# Designing a minibinder against 3-hydroxyanthranilate 3,4-dioxygenase

The surface this binder covers, on 3-hydroxyanthranilate 3,4-dioxygenase from Yarrowia lipolytica, centers on an exposed strand edge. Around it lie a loop with two prolines, two helical patches and a cluster of charged side chains. The binder has 65 residues and lays its fifth strand along that edge.

Target sequence: MLQEPINLPKWLEENQHLLKPPVNNFCIQRGGYTVMIVGGPNARTDYHINQTPEWFHQKKGHMTLKVVDDGEFRDITINEGDIFLLPANVPHNPVRYADTIGVVVEQDRPEGMKDALRWYCPNEKCREIVFENSFQLVDLGTQIKEAILDFDGDIEKRTCKACGTVATSRP

Starting binder: GYTYTLIEPFEYDGQDYYFFERRDENGRIAYVVDYFVEEEDALYVFIVEEMDGDLVITRYEVYPR

Folding the sequences together gives this model.
């Protein structure tokens, strides 16, 4: 059954006041793709690896998309009004700020495709992978939260094996 | 009516929130975060799913006081 079009300015007038911690994210359309309206702030250190592309637009204010691009750590500023297409398999950490509004579009993952959460050593001279957890998003809801909690609760997983630096799931 | 099972209480910026599993009379389950909005004198019940390590609102219900 076809859903009616959503007028985004009107949706924001009615709903943007609800975009605040602890639940900063609305899924407004779903079906083959997931269209989300995302507020801020957020504070996580994990990088997400999606084997499909992600599309970003900043409706209000900017965001910083931290990425690992061909082995190099980069910060990509997505300014108000910008659109950005993140290719598949680029590790990324979206940093969002208070009073900002973003639009994110992700696709449903093809069968057998896995996402991952990855933590890198915070020592800039090291930057080795400290821990990674791979999963299929067919079991949405709990798998990513479980991976973060598993990381937070285990000092050995949080300890960089190359240099000994202890990582955290929060900055 | 609904049957609620508390998963976790949490607090943000001086406001209490409650994360529940909510079961209806037909046995259907939803996951919800309750939040009272003082400015509107209303309880918001956010139906949520976990995506990318965050709770994502997929719909909500409003109960005026």
């Amino acid at each position: 059954m076809l859903q009616e079009p959503i007028n985004l300015p009107k949706w924001l007038e009615e709903n943007q006041h609800l975009l605040k911690p602890p639940v900063n994210n609305f899924c407004i359309q779903r079906g083959g793709y997931t269209v989300m309206i995302v507020g801020g702030p957020n504070a996580r250190t994990d990088y997400h690896i999606n084997q499909t592309p992600e599309w970003f637009h900043q409706k209000k204010g900017h965001m910083t998309l931290k990425v690992v691009d061909d082995g190099e750590f980069r910060d990509i500023t997505i300014n108000e009004g910008d659109i950005f297409l993140l290719p598949a398999n680029v590790p990324h950490n979206p940093v969002r700020y208070a009073d900002t509004i973003g639009v994110v579009v992700e696709q449903d993952r093809p069968e057998g495709m896995k996402d991952a959460l990855r933590w890198y050593c915070p020592n800039e001279k090291c930057r080795e992978i400290v821990f990674e957890n791979s999963f299929q998003l067919v079991d949405l809801g709990t798998q990513i939260k479980e991976a973060i909690l598993d990381f937070d609760g285990d000092i050995e997983k949080r300890t960089c094996k190359a240099c000994g630096t202890v990582a955290t799931s929060r900055p | 009516g609904y049957t609620y099972t508390l998963i976790e209480p949490f607090e943000y910026d001086g406001q209490d929130y409650y994360f529940f599993e909510r079961r209806d009379e037909n046995g259907r389950i939803a996951y919800v975060v309750d939040y009272f909005v003082e400015e509107e004198d209303a309880l918001y019940v956010f139906i949520v799913e976990e995506m990318d390590g965050d709770l994502v609102i997929t719909r909500y219900e409003v109960y005026p006081r």

Every structure here is a computer model, and every effect on binding is predicted from those models rather than measured. Each mutant is made from the best design so far, called the parent, and compared with it. Residues belong to the binder unless they are marked as the target's.

1. The first mutant combines F10G, F19Y, M51E and D52R. F10 rests on target P22, F19 has no steady partner, M51 touches target T34 and M36, and loop residue D52 meets target H48 near two acids. Computed binding is about the same, so the parent stays. R52 forms salt bridges with target E54 and E106, a gain perhaps offset by losing the F10 ring and placing E51 near target E106.

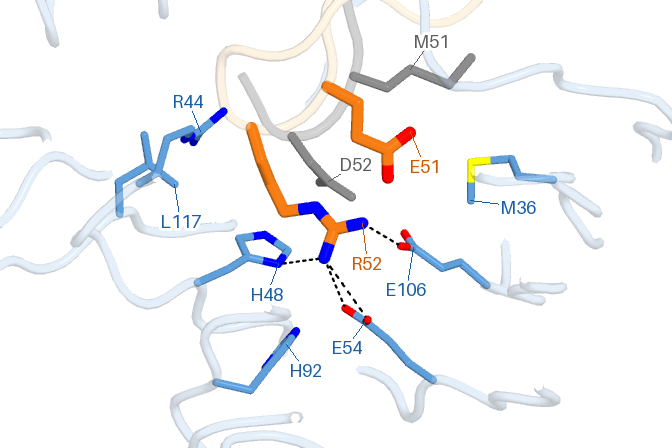
D52R and M51E near target H48, E54 and E106, with old side chains gray, new ones orange and target residues blue. In every panel, a dashed line is a polar contact in that particular model; some don't hold up in repeat predictions, and the text doesn't count them.

2. Next come A42S, E50L and V56T. On strand 4, A42 makes no steady contact and E50 touches target I144; on strand 5, V56 lies against target N25, F26 and C27. The calculation disfavors the mutant and cannot place it reliably, leaving no contacts to explain the loss.

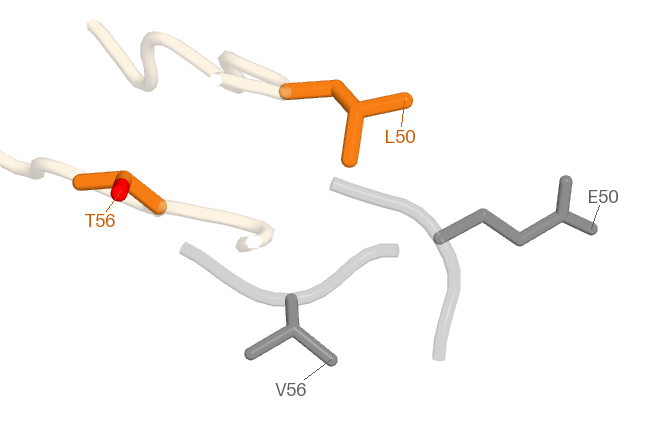
E50L and V56T, with the parent laid onto the mutant's pose.

3. E8Y replaces a strand 1 glutamate paired with target K145. I57W enlarges a residue that touches target V23 and F26 while its backbone hydrogen-bonds to target N25 and C27. Computed binding goes down, and the pose is uncertain. Either the missing charge or the added bulk could be responsible.

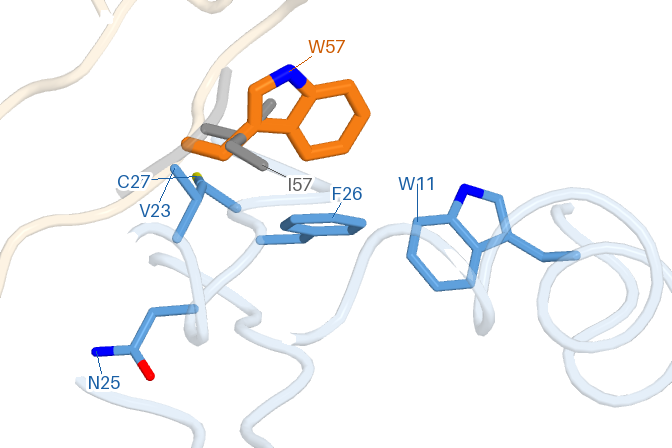
I57W among target V23, N25, F26 and C27.

4. E50N and I57Q put amides at positions that touch target I144 and target V23 and F26, respectively. The prediction hardly moves. N50 hydrogen-bonds to target L140 and Q143, and Q57 keeps the strand pairing while bonding to the backbone of target L18. However, the binder shifts and loses its aromatic contacts with target P21 and P22, which may cancel those gains.

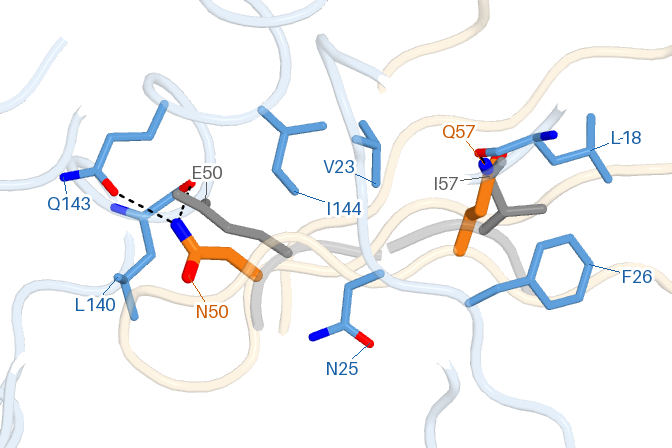
I57Q and E50N with target L18, F26, L140 and Q143.

5. This mutant pairs E50L with D52H. E50 sits against target I144, while D52 touches target H48 close to the like charges of target E106 and D115. The calculation favors the pair, and it becomes the parent. L50 nestles against target L140, Q143 and I144, and H52 hydrogen-bonds to target E106 and R109. Leucine plausibly suits this greasy helix and histidine may ease repulsion, but their shares cannot be separated.

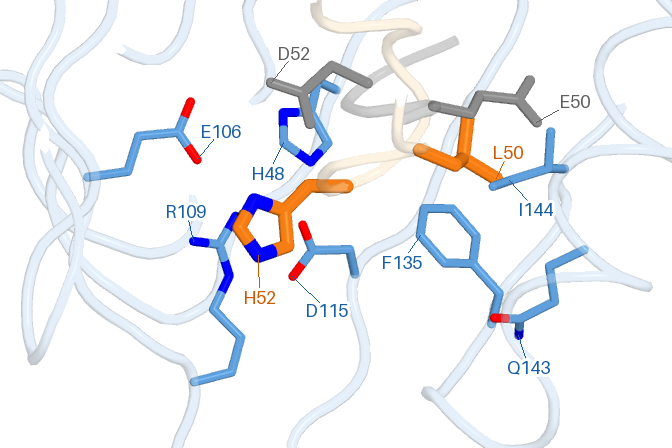
D52H and E50L with target E106, R109, Q143 and I144.

6. H52D, G53M, L55V and Y60E arrive together. H52 bonds to target E106 and R109, and G53 grazes target R44, L117 and F135. L55 touches target V23, I144 and I148, and Y60 meets target N15, L18 and F26. Computed binding falls sharply, with no dependable pose. Weakening two hydrophobic contacts on strand 5 is one possible cause.

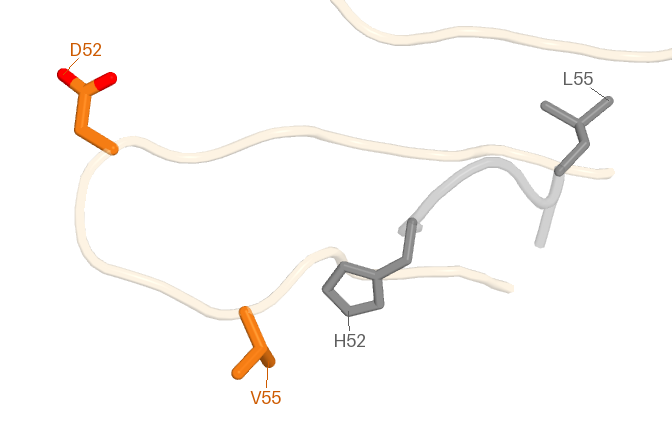
H52D and L55V, with the parent superimposed on the mutant's pose.

7. Y44L, E49Y and L50W all alter strand 4, where Y44 touches target L18, E49 pairs with target R30 and L50 sits by target I144. The mutant is disfavored by the calculation. In a shifted pose, L44 still reaches target L18, W50 extends to target A147 and I148, and Y49 makes only glancing contacts. The lost salt bridge probably contributes.

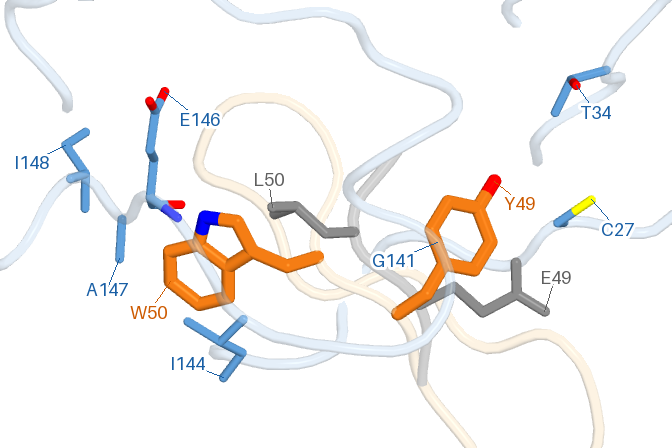
L50W and E49Y with target C27, I144, A147 and I148.

8. The mutations are Y17L, D54W, V56L and T58Y. Y17 rests on target P22, D54 pairs with target R44, V56 lines the target's strand edge, and T58 brushes target C27 and R30. Computed binding drops, and the model settles on no clear arrangement. Three larger side chains may crowd strand 5.

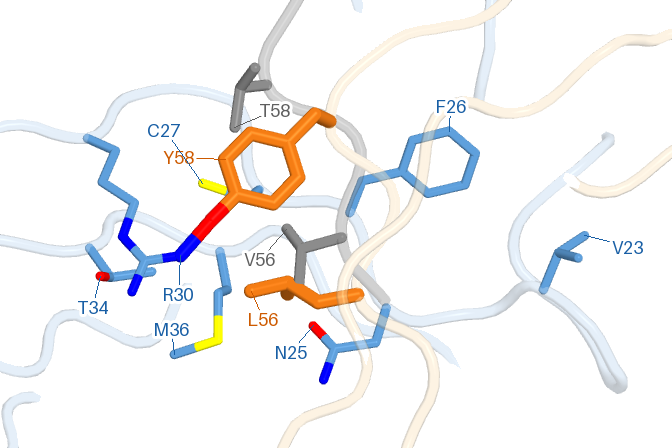
V56L and T58Y beside target N25, F26, C27 and R30.

9. M51I changes a residue touching target C27, and H52D replaces the histidine bonded to target E106 and R109. The calculation disfavors the result. I51 contacts target T34 and M36, while D52 forms a salt bridge with target R109 but sits near target E54, E106 and D115. Repulsion may play a part, as may lost contacts with target P21 and P22.

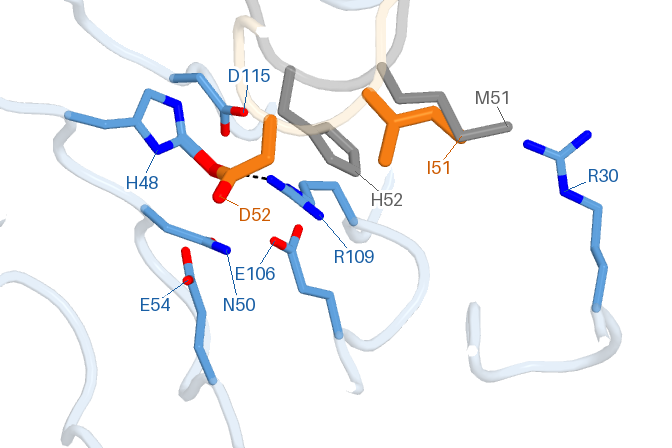
H52D and M51I with target H48, E54, E106, R109 and D115.

10. L50Y, G53F, V56M and I57W add bulk. L50 touches the helix around target I144, G53 skims target R44, L117 and F135, and V56 and I57 line the strand edge. Predicted binding is essentially unchanged. F53 reaches target H48, L117 and F135, and W57 keeps the backbone pairing. The pose shifts and F19 leaves target I144, so new packing may simply replace old.

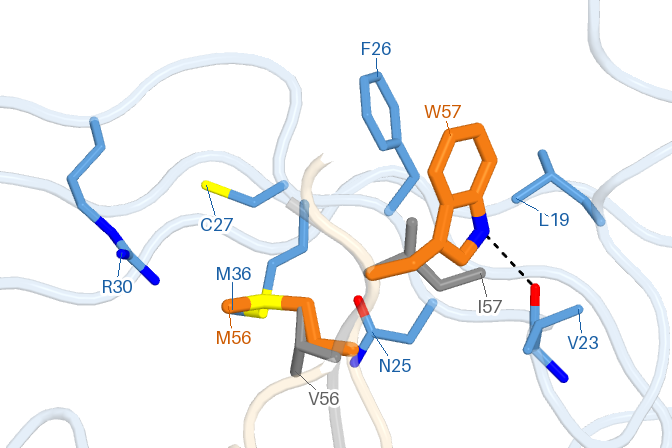
I57W and V56M with target L19, V23, F26 and M36.

11. E8Y, F46L and H52D are combined. In this parent E8 has no steady partner, F46 rests on target L18, and H52 bonds to target E106 and R109. Computed binding goes up, and all three mutations carry forward. Y8 now lies against target L149, L46 only grazes target L18, and D52 pairs with target R109 amid the acids. The new hydrophobic contact of Y8 is a likely contributor, though it is not tested alone.

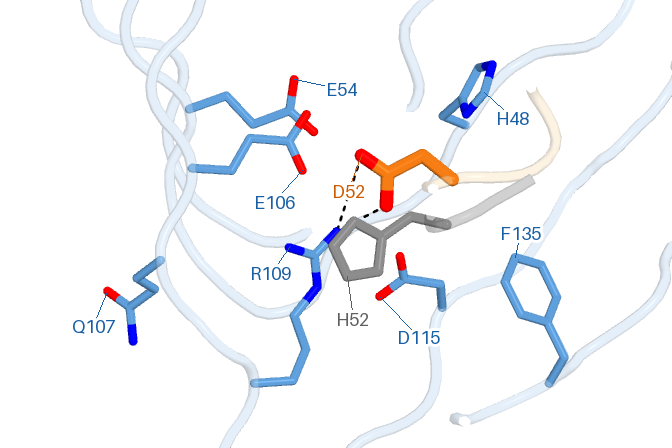
H52D among target H48, E106, R109 and D115.

12. D52H, D54E, V56T and T58V run from the loop into strand 5. D52 pairs with target R109, D54 with target R44, V56 touches the strand edge and target M36, and T58 makes only light contact. The calculation slightly favors this mutant, making it the parent. H52 bonds to target E106 and R109, E54 trades the salt bridge for a hydrogen bond to target N25, and positions 56 and 58 keep their neighbors. Histidine's fit may account for the small gain.

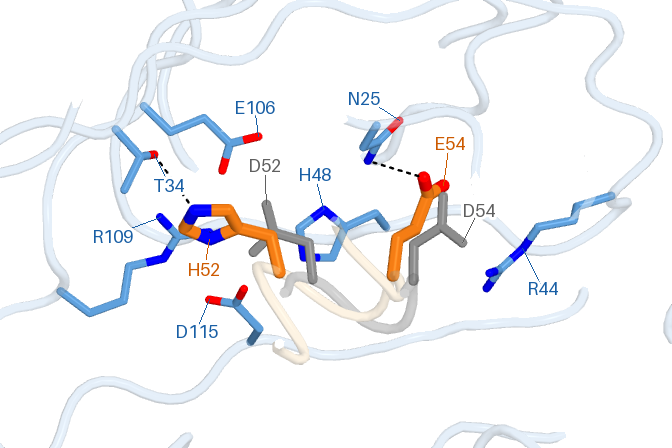
D52H and D54E with target N25, R44, E106 and R109.

13. F19Y, Y31V and Y44L change three aromatics. F19 touches target I144, Y31 covers target L140, G141 and I144, and Y44 meets target L18. Computed binding goes down steeply. Y19 and L44 keep their partners, but V31 reaches only target L140, and the binder's E54 loses its bond to target N25. Reduced coverage of the helix seems the likeliest cause, although Y44L also appears in disfavored mutant 7.

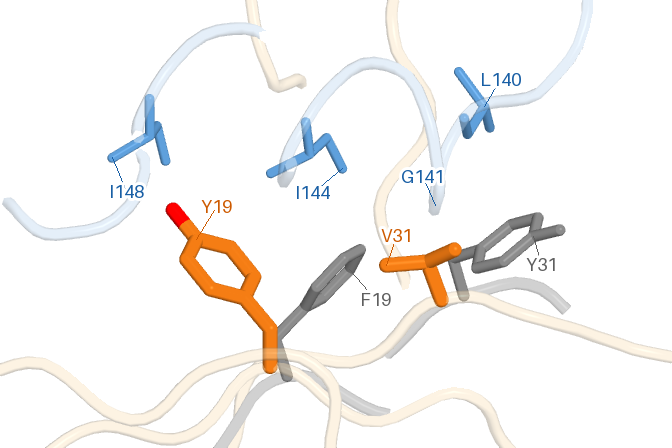
Y31V and F19Y against target L140, G141, I144 and I148.

14. Y44W enlarges the ring on target L18, and H52D replaces the histidine lodged among target M36, H48 and E106. The calculation finds little difference. W44 retains target L18, and D52 hydrogen-bonds to target H48 despite the nearby acids. Position 44 appears to have room for a larger aromatic.

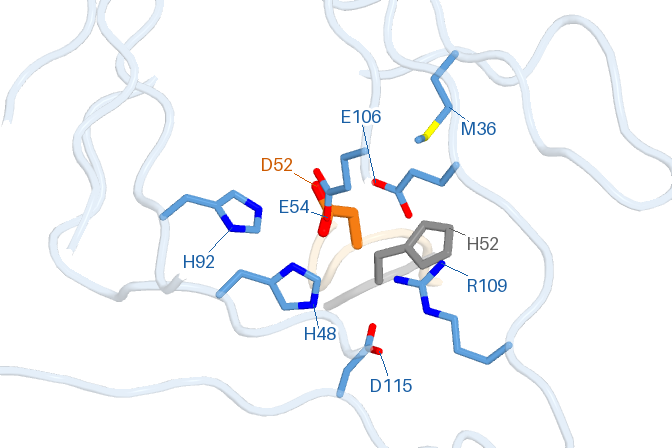
H52D with target M36, H48, E106 and D115.

15. F10W and Y12L alter the rings on target P22 and P21, respectively, while I57Q changes the side chain against target V23 and F26. The mutant is strongly disfavored by the calculation and has no trustworthy pose. Since mutant 4 tolerates I57Q, the trouble may lie in the ring changes or in disturbing both patches at once.

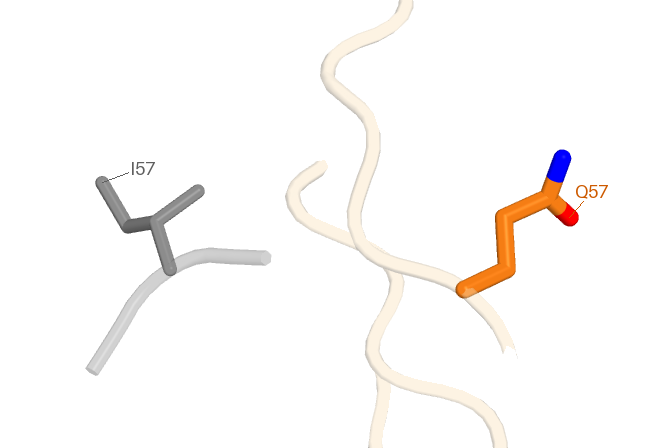
I57Q, with the parent overlaid on the mutant's pose.

16. Y8E, L46N, H52D and E54D follow. Y8 lies on target I148 and L149, L46 brushes target L18, H52 bonds to target E106 and R109, and the binder's E54 bonds to target N25. Computed binding falls a long way, and the binder cannot be placed with confidence. Giving up hydrophobic surface while adding negative charge is a plausible reason.

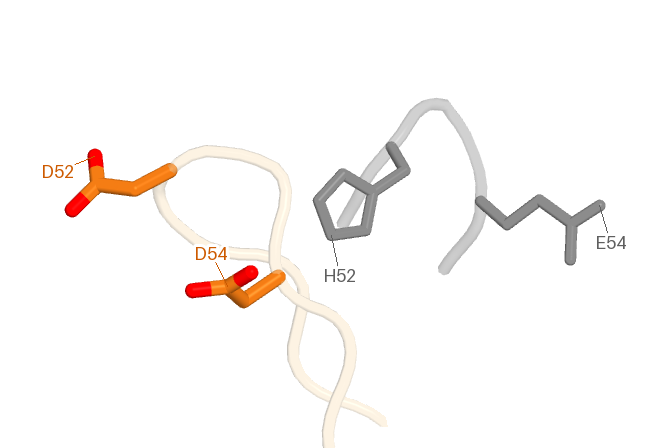
H52D and E54D, with the parent aligned to the mutant's pose.

17. M51I, H52D and E54D cluster around the loop. M51 touches target C27 and R30, H52 engages target E106 and R109, and the binder's E54 bonds to target N25. Predicted binding holds level. I51 contacts target C27, T34 and M36, while D52 and D54 pair with target R109 and R44. M51I and H52D are disfavored together in mutant 9, so their effect seems to depend on context.

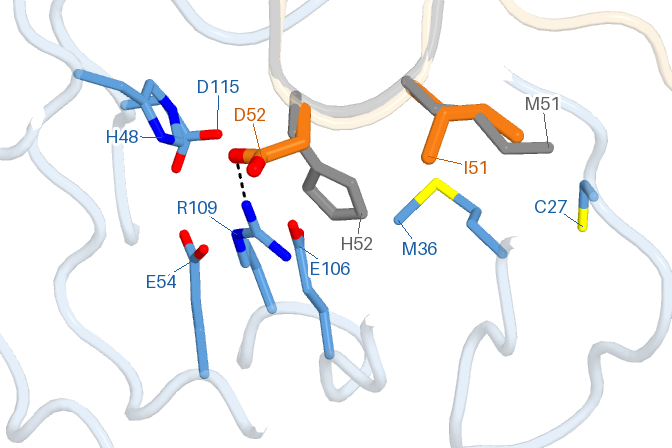
H52D and M51I with target C27, M36, H48 and R109.

18. This mutant carries Y8K, H52D, G53E and I57Q. Y8 covers target I148 and L149, H52 bonds to target E106, G53 lies near target L117 and F135, and I57 touches target V23 and F26. The calculation disfavors it heavily and yields no reliable complex. Adjacent acids facing the target's acidic cluster, together with two lost hydrophobic side chains, could explain this.

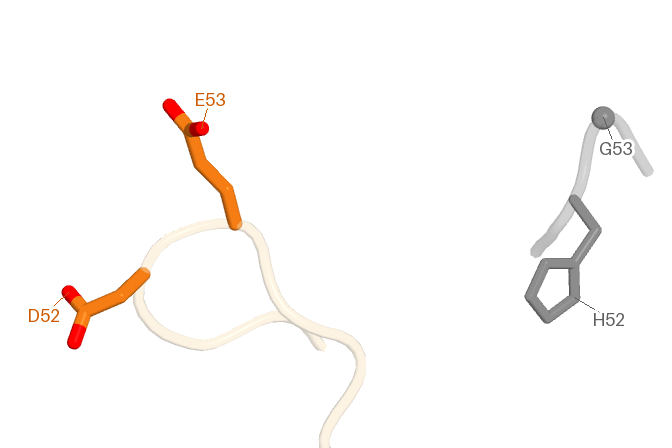
H52D and G53E, with the parent placed on the mutant's pose.

19. H52D is paired with V58T. H52 bonds to target E106 and R109, while V58 only skims target F26, C27 and R30. Computed binding stays about where it is, and the parent is kept. D52 hydrogen-bonds to target H48 and T58 remains peripheral, suggesting that histidine's advantage here is small at most.

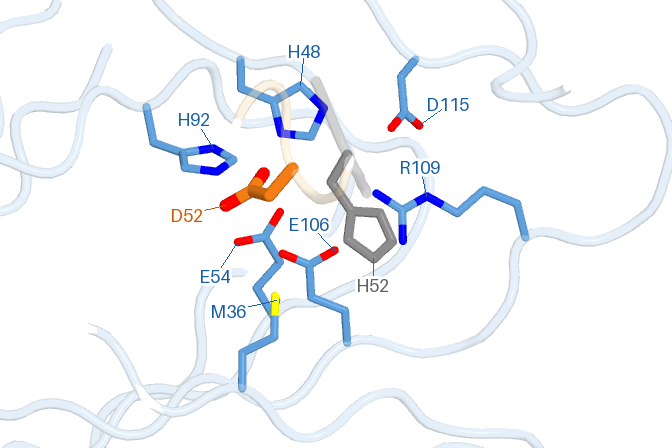
H52D beside target H48, E54, E106 and R109.

The best design overall is mutant 12, which differs from the start by E8Y, F46L, E50L, D52H, D54E, V56T and T58V. Its computed binding is far better than that of the starting design, though the predicted interface is only moderately confident.

Final binder: GYTYTLIYPFEYDGQDYYFFERRDENGRIAYVVDYFVEEEDALYVLIVELMHGELTIVRYEVYPR

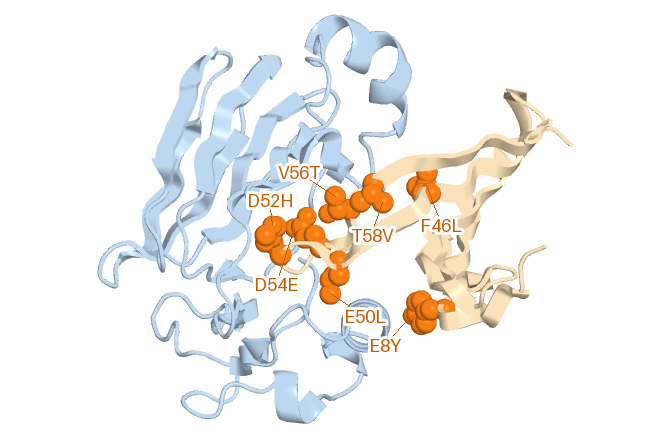
The final complex, with the target pale blue, the binder pale orange and side chains that differ from the start as orange spheres.

The predictions favor a binder that pairs a strand with the target's edge and covers the hydrophobic patches around it. Position 57 supplies backbone bonds to target N25 and C27. Isoleucine is the safest side chain there, since glutamine and tryptophan appear only in level or disfavored mutants. Nearby, L55 covers target V23 and I144, and the rings of Y44 and Y60 cover target L18. Aromatics at 10, 12 and 17 rest on target P21 and P22.

On the target helix from L140 to L149, the favored design places tyrosines at 8 and 31, phenylalanine at 19 and leucine at 50, while E49 pairs with target R30. In the loop, histidine at 52 can hydrogen-bond to both target E106 and R109, although aspartate often does about as well. The calculations argue against shrinking several contacting aromatics together, or trading hydrophobic contacts for polar ones while adding acid to the loop. Extra bulk alone brings no predicted gain when the binder shifts and gives up contacts elsewhere.